A lone tyrosine is the only aromatic residue in the site studied here on RelE, a bacterial addiction module toxin. It lies on a strand near several aliphatic side chains, while a loop of mixed positive and negative charges forms another part of the site. The binder was a 114-residue nanobody.

Target sequence: MPTSYKFLITKRAKQDLDKLPVTIRKRIRDKLQFFIANDEPLHFAEKLKERKEGDYRFRIGAYRIVVIVEEKIIYIVRVQHRREVYRK

Starting nanobody: QVQLVESGGGLVQAGGSLRLSCAASGSISDSNRMGWYRQAPGKQRELVAAIVLPEFINYADSVKGRFTLSRDNAKNTVYLQMNSLKPEDTAVYYCNVRSRGDYWGQGTQVTVSS

The two are predicted to dock like this:
């Protein structure tokens, strides 16, 4: 039987989040929870062409949440402001 | 292109041990995942163990405590130490590397006799 997706967070991604104001952290967490409540949470994410940093990227306001996906586990590996991401 | 060279498979008695190796060549210095899957006849391919960088190792429940995944970063090689082998571990074991693309080895047969 399939189980729902869940998030796990890397040490680096937690450090990324801890630098943010509490209200922004809460907003990111609420959005991520909304995504995984859906049957296909990766529908909300962009698949990355260069997979060296991750498999998918969620957009939450000005922030990008880079993830690696294995089975039904979504590993959050970075949380970056869009201005910190590579050139447009 | 990445080439994967698998070794270490074979026939072993139940309770025995095997060590699988997967040496990756080419440009994999930026890999975010290396690991092993297996497929028994008539079954779907399933995860056995994977290193999910930077700090996670994910094991299938059926192998926890018996199998240990490790990596030699200098050789870009992943090892699967398989202890306390059971007949139900019989399968073709595939190495998988995820970097710029998704690369698979040709598989190595592990057969565990009772």
């Amino acid at each position: 039987m399939p189980t729902s997706y869940k998030f796990l967070i890397t040490k680096r991604a937690k450090q990324d989040l801890d630098k943010l104001p509490v209200t922004i952290r809460k907003r990111i967490r609420d959005k991520l929870q909304f995504f995984i409540a859906n049957d296909e949470p990766l529908h909300f994410a962009e698949k990355l062409k260069e997979r060296k940093e991750g498999d998918y990227r969620f957009r939450i306001g000005a922030y990008r949440i880079v993830v690696i996906v294995e089975e039904k586990i979504i590993y959050i590996v970075r949380v970056q402001h869009r201005r910190e991401v590579y050139r447009k | 292109q990445v080439q994967l060279v698998e070794s270490g498979g074979g026939l072993v008695q139940a309770g025995g041990s095997l060590r699988l190796s997967c040496a990756a060549s080419g440009s994999i210095s930026d890999s975010n995942r290396m690991g092993w899957y297996r497929q028994a006849p008539g079954k779907q391919r399933e995860l056995v163990a994977a290193i999910v960088l930077p700090e996670f190792i994910n094991y299938a429940d059926s192998v926890k405590g018996r199998f240990t995944l490790s990596r030699d970063n200098a050789k870009n090689t992943v090892y699967l130490q398989m202890n306390s082998l059971k007949p139900e571990d019989t399968a073709v074991y595939y190495c998988n590397v995820r970097s710029r693309g998704d690369y698979w080895g040709q598989g190595t047969q592990v057969t565990v006799s009772s």

All structures and outcomes here came from computation, and no affinity was measured. Numbering runs sequentially along each chain and follows no antibody scheme.

At the start, the nanobody's CDR2 lay against target Leu8 to Lys11 and the tyrosine, Tyr75. CDR1 and CDR3 met the charged loop around target Arg51 and also reached target Glu70. Each trial made substitutions in the best design so far and was compared with it.

## Trial 1: N32H+S99L

In CDR1, Asn32 hydrogen-bonded to the backbone of target Arg51 and rested against target Ile68. Ser99 in CDR3 only grazed target Arg51 and Lys52. The pair was computed to be about neutral and was not kept. His32 retained both contacts and added others, including a hydrogen bond to target Asp55, while Leu99 remained marginal. Binder Arg98 lost its bond to the backbone of target Val69, perhaps offsetting the gain.

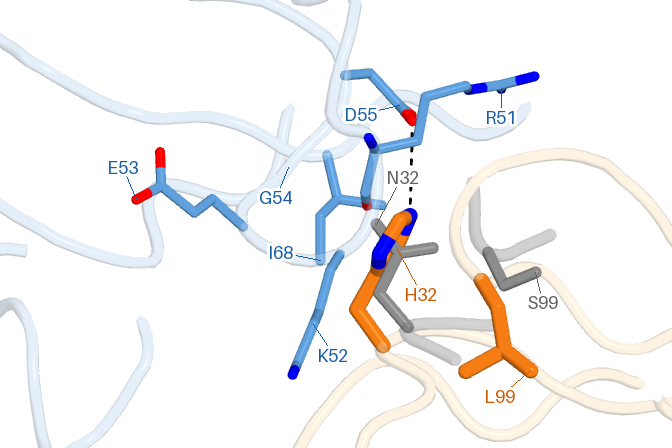
N32H+S99L near target Arg51, Asp55 and Ile68, with old side chains in gray, new ones in orange and target residues in blue. In every panel, a dashed line is a polar contact in that particular model; the text goes by what most predictions agree on, which may be fewer bonds.

## Trial 2: N58R+R100G

Asn58 in CDR2 hydrogen-bonded to target Tyr75. Arg100 in CDR3 formed a salt bridge with target Glu50 but sat near the like charge of target Lys52. These substitutions were expected to hurt. The variant could not be placed reliably on the target, possibly because two polar anchors went at once.

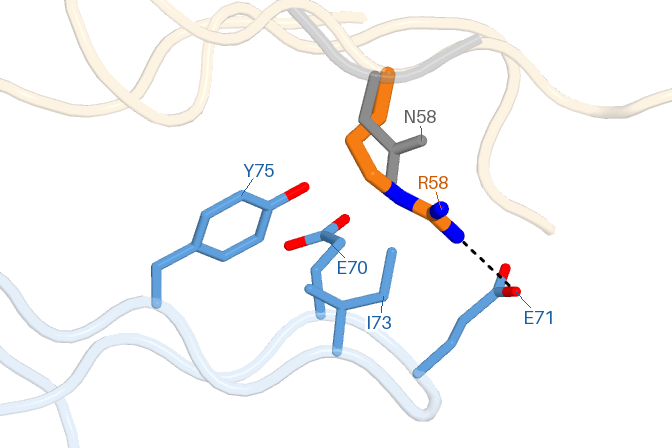
N58R with target Glu70, Glu71, Ile73 and Tyr75.

## Trial 3: L53A+G101R

Leu53 in CDR2 brushed target Ile68 and Val77, and Gly101 in CDR3 had no stable partner. The result was computed to be strongly favorable, and both substitutions were carried forward.

Ala53 settled against target Thr10, while Arg101 found no lasting contact. CDR1 rearranged: Asp30 paired with target Arg12, and Ser31 met target Glu53 and bonded backbone to backbone with target Gly54. Binder Asn32 traded its earlier contacts for the backbone of target Lys52, and binder Tyr37 lost its bond to target Glu70. The smaller residue at 53 may have let the loops seat better, but neither substitution was tested alone.

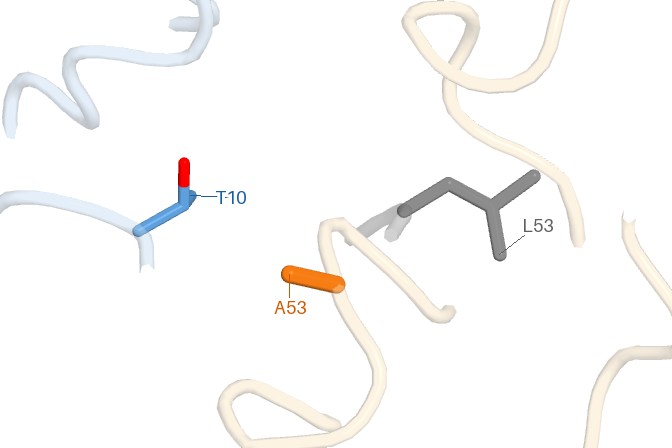
L53A beside target Thr10.

## Trial 4: N32H+R100T

Asn32 now bonded to the backbone of target Lys52, and Arg100 lay against target Lys49 and Glu50. Changing them was computed to be unfavorable. His32 preserved its bond, and Thr100 touched only Glu50. The bonds from binder Ser31 and Arg98 to the backbone of target Gly54 and Val69 disappeared, suggesting a disturbance beyond the substituted positions.

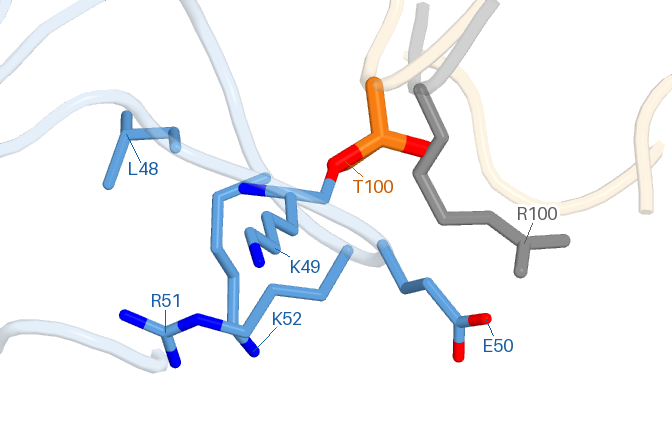
R100T beside target residues Leu48 through Lys52.

## Trial 5: S31W+S99T

Ser31 touched target Glu53 and shared a backbone hydrogen bond with target Gly54, while Ser99 skimmed target Lys52 and Gly54. The pair was expected to hurt. Trp31 held no stable contact, and Thr99 only grazed target Arg51. Binder Asp30 lost its salt bridge, and binder Arg98 lost target Val69 and Glu70 and came near the positive Arg51. Tryptophan may have been too bulky for so close a backbone approach.

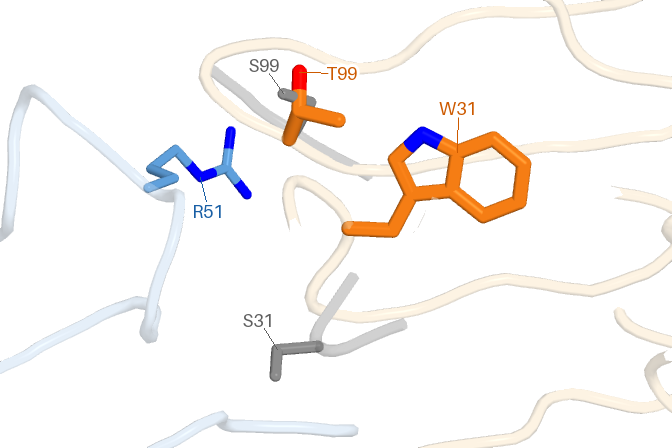
S31W+S99T near target Arg51, with the old binder laid onto the new pose.

## Trial 6: S29K+E55R

Ser29 in CDR1 lightly touched target Lys52 and Glu53. Glu55 in CDR2 rested on target Lys11 and hydrogen-bonded to its backbone. This combination was computed to be strongly unfavorable, and no dependable binding pose emerged. Both substitutions put positive charge near target lysines, so repulsion was one plausible cause.

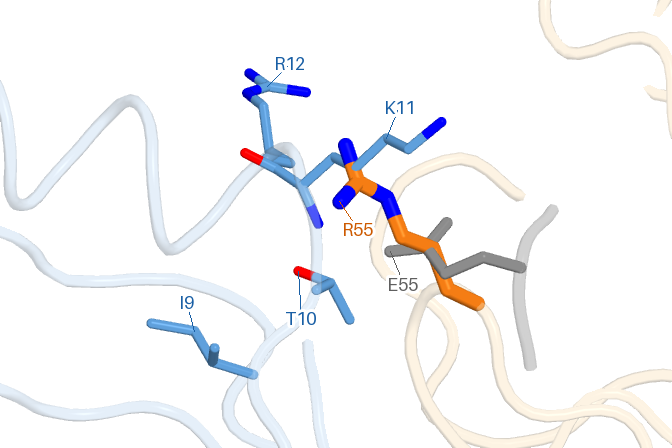
E55R near target Ile9 through Arg12, with the variant laid onto the earlier design's pose.

## Trial 7: E55F+R100K

Glu55 again started from its contact with target Lys11, and Arg100 from target Lys49 and Glu50. Replacing them was expected to hurt badly. The complex could not be modelled with confidence. Lysine preserved the charge at 100, whereas phenylalanine offered no polar side chain at 55, making the latter the likelier culprit.

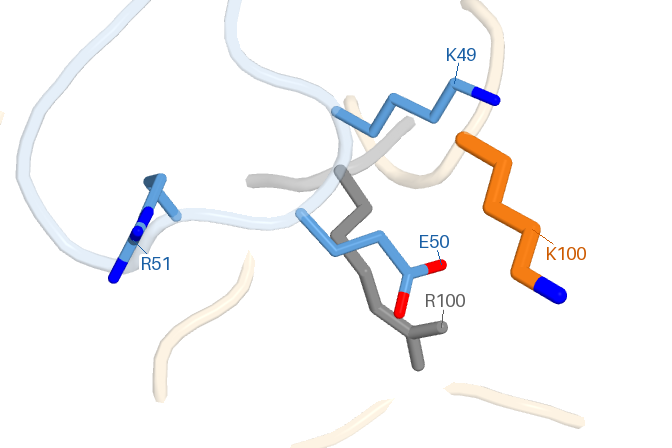
R100K with target Lys49, Glu50 and Arg51.

## Trial 8: N58R+R100G

This pair from trial 2 was tried again in a design that now carried Ala53 and Arg101. Here Asn58 only brushed target Glu70 and Tyr75, and Arg100 lay against target Lys49 and Glu50 without a salt bridge. The pair was computed to be favorable and joined the best design so far.

Arg58 formed salt bridges with target Glu70 and Glu71. Gly100 only skimmed the charged loop, but binder Arg101 and Tyr103 gained a salt bridge and a hydrogen bond, respectively, to target Glu50. Binder Ser27 also reached target Arg51. The reversal from trial 2 probably arose because the old residues now contributed less and Arg101 was available to take over Glu50.

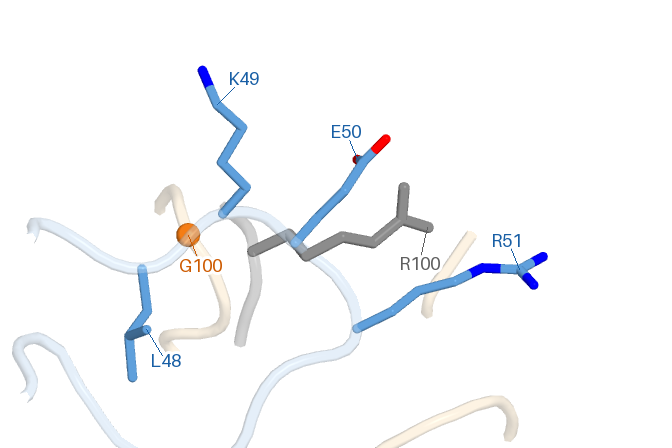
R100G beside target Leu48 through Arg51.

## Trial 9: M34A+S99L

Met34 in CDR1 had no stable target contact, and Ser99 by now hydrogen-bonded to the backbone of target Arg51. The substitutions were expected to help, and both were kept. Ala34 also stayed off the target, while Leu99 bonded to Arg51 through its own backbone. That arginine gained a hydrogen bond from the backbone of binder Gln1 and lost its contact with binder Ser27. These small changes did not clearly explain the gain, though an indirect effect on loop shape was possible.

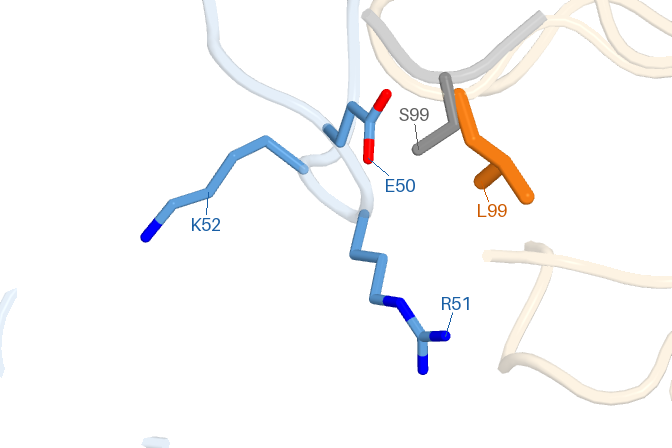
S99L with target Glu50, Arg51 and Lys52.

## Trial 10: S31A+N32H

Ser31 touched target Glu53 and Val77 and paired with the backbone of target Gly54. Asn32 bonded to the backbone of target Lys52. Together the substitutions were computed to be highly unfavorable.

The pose shifted, and Ala31 lost its hold, although His32 kept its bond and added contacts with target Glu53 and Ile68. Binder Gln1, Ser29 and Val52 let go of target Arg51, Glu53 and Ile68, respectively. Alanine can make the same backbone bond as serine, so the loss probably reflected a change in how CDR1 sat.

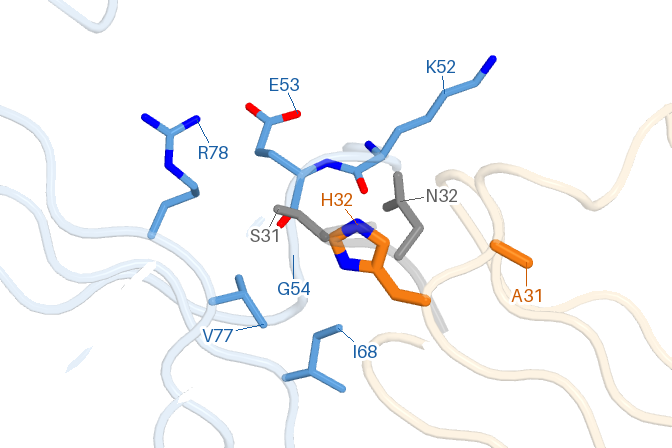
S31A+N32H among target Lys52, Glu53, Gly54, Ile68, Val77 and Arg78.

## Trial 11: A53S+L99A

Ala53 rested on target Thr10, and Leu99 shared a backbone hydrogen bond with target Arg51. This pair was expected to hurt severely, and it yielded no trustworthy pose. A hydroxyl at 53 may have suited the packing poorly, or leucine may have supported the shape of CDR3. The earlier contacts could not settle which.

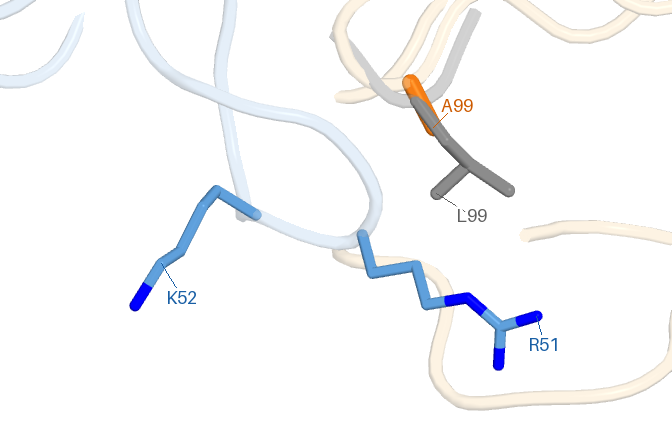
L99A near target Arg51 and Lys52, with the variant laid onto the earlier design's pose.

## Trial 12: S29P+R98N

Ser29 hydrogen-bonded to target Glu53. Arg98 in CDR3 formed a salt bridge with target Asp55 and bonded to the backbone of target Val69. The computed effect was strongly unfavorable, with the binder's position left uncertain. Proline lacks a hydrogen-bond donor, and asparagine lacks arginine's charge and reach, so either could have removed an anchor.

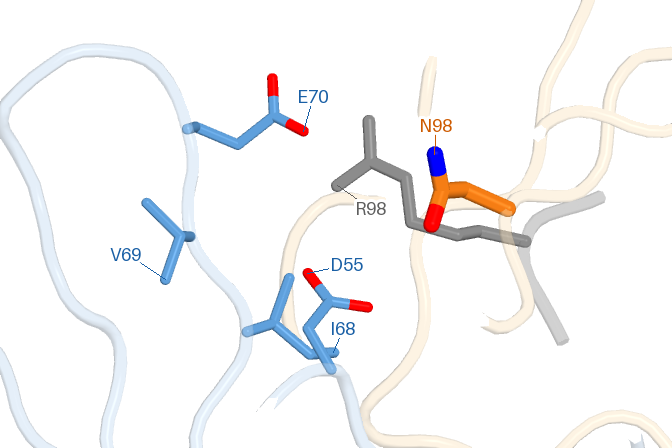
R98N near target Asp55, Ile68, Val69 and Glu70, with the variant laid onto the earlier design's pose.

## Trial 13: N32E+R101V

Asn32 held the backbone of target Lys52, and Arg101 formed a salt bridge with target Glu50. Substituting both was expected to hurt greatly. Glu32 only brushed target Ile68, and Val101 touched Glu50 without pairing with its charge. Binder Gln1, Ser29 and Ser31 also lost their hydrogen bonds to the charged loop. A new carboxylate near target Glu53 and Asp55 may have compounded the missing salt bridge.

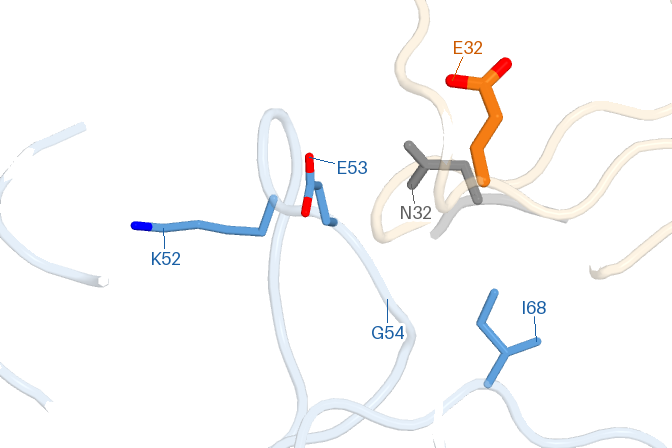
N32E with target Lys52, Glu53, Gly54 and Ile68.

## Trial 14: N32A+E55Y

Asn32 bonded to the backbone of target Lys52, while Glu55 lay on target Thr10 and Lys11 and bonded to the latter's backbone. The pair was computed to be very unfavorable. No reliable complex was obtained, perhaps because alanine has no polar group and tyrosine cannot mimic a carboxylate.

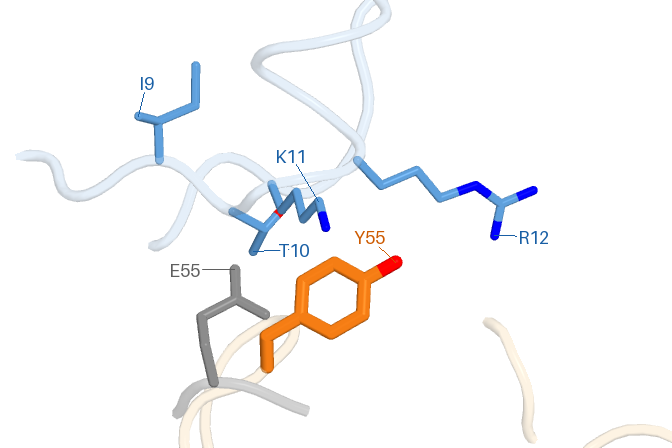
E55Y near target Ile9 through Arg12, with the variant laid onto the earlier design's pose.

## Trial 15: L99V+Y103A

Leu99 paired with the backbone of target Arg51, and Tyr103 in CDR3 hydrogen-bonded to target Glu50. These substitutions were expected to hurt. Val99 touched Arg51 without the backbone bond, Ala103 had no stable contact, and binder Gln1 lost its bond to Arg51. The reduced hydrogen bonding to the loop was the likely cost.

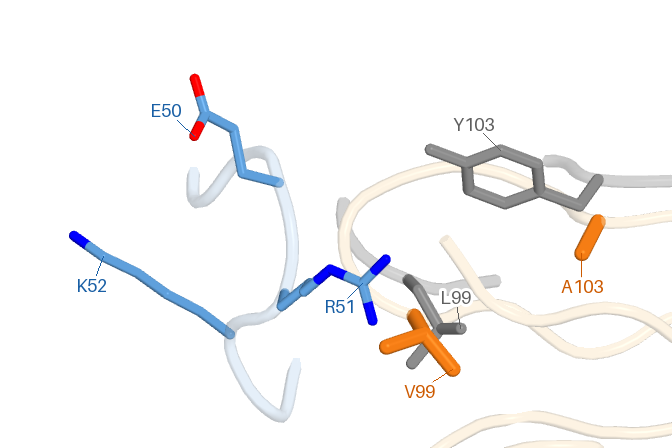
L99V+Y103A with target Glu50, Arg51 and Lys52.

## Trial 16: R98W+G100D

Arg98 linked target Asp55 and Val69, while Gly100 skimmed target Leu48 to Glu50. The outcome was computed to be strongly unfavorable, and the variant had no well-defined pose. Tryptophan could not supply the salt bridge, and aspartate may have been repelled by Glu50.

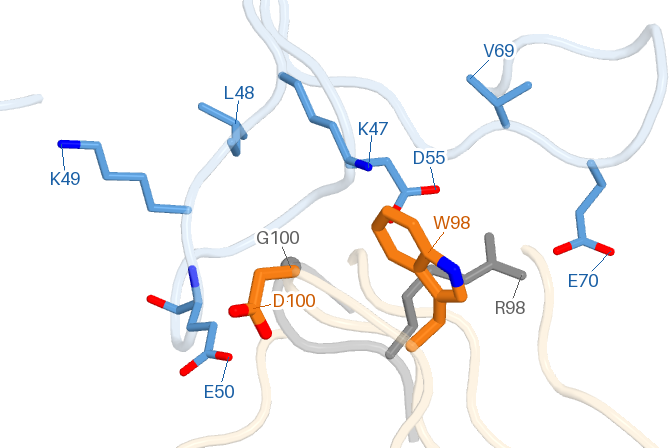
R98W+G100D near target Lys47 through Glu50, Asp55, Val69 and Glu70, with the variant laid onto the earlier design's pose.

## Trial 17: S29L+F56L

Ser29 bonded to target Glu53, and Phe56 in CDR2 covered target Leu8, Thr10 and Tyr75. The two leucines were expected to hurt a great deal. The binder could not be positioned with confidence, plausibly because it lost both a hydroxyl and a broad aromatic face.

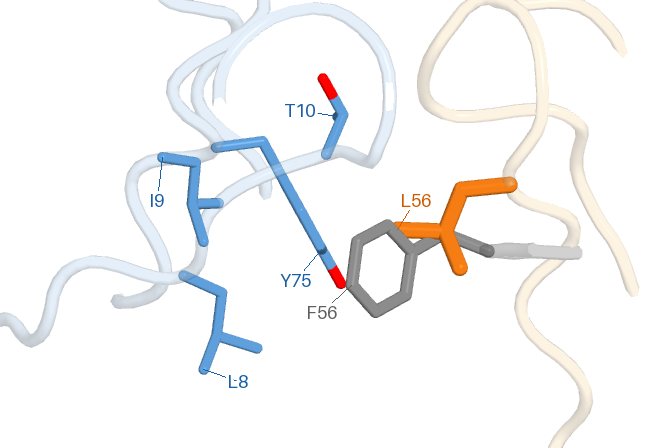
F56L with target Leu8, Ile9, Thr10 and Tyr75.

## The overall best design

The best design came from trial 9 and combined M34A+L53A+N58R+S99L+R100G+G101R. It was computed to be far more favorable than the start, with moderate confidence in the predicted interface.

Final nanobody: QVQLVESGGGLVQAGGSLRLSCAASGSISDSNRAGWYRQAPGKQRELVAAIVAPEFIRYADSVKGRFTLSRDNAKNTVYLQMNSLKPEDTAVYYCNVRLGRDYWGQGTQVTVSS

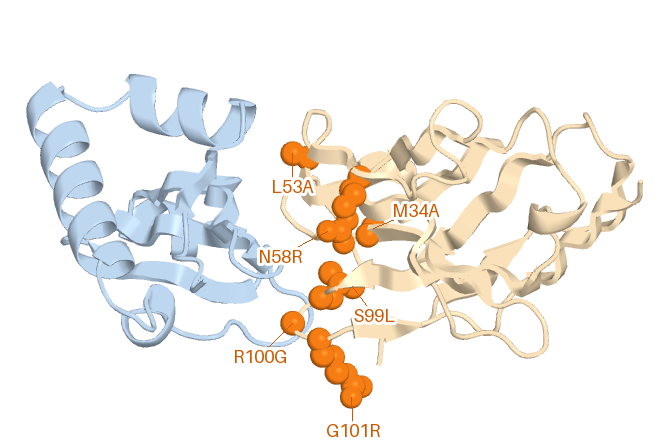
The whole final complex, with the target in pale blue, the binder in pale orange and side chains that differ from the start as orange spheres.

## What the target wants

Because substitutions came in pairs, preferences at single positions remained inferences. The predictions favored arginines facing the target's acids: binder Arg33 and Arg58 at Glu70, Arg98 at Asp55, and Arg101 at Glu50, supported by Tyr103. Glycine at binder position 100 was favored only in a design that already had Arg101.

Along the charged loop, the predictions favored small polar residues and close backbone contact. Binder Ser29, Ser31, Asn32 and Leu99 hydrogen-bonded to target Glu53, Gly54, Lys52 and Arg51, respectively. On the strands and around Thr10, they favored binder Val52 against target Ile68 and Tyr75, a small Ala53, and an aromatic Phe56 over target Leu8 and Tyr75, with binder Glu55 at the backbone of target Lys11.

The predictions argued against positive or aromatic residues at binder position 55, replacing Arg98 or the serines at 29 and 31, acids at 32 or 100, and shortening Leu99. Extra contacts, such as those of His32, brought no predicted benefit when existing hydrogen bonds to the target were lost.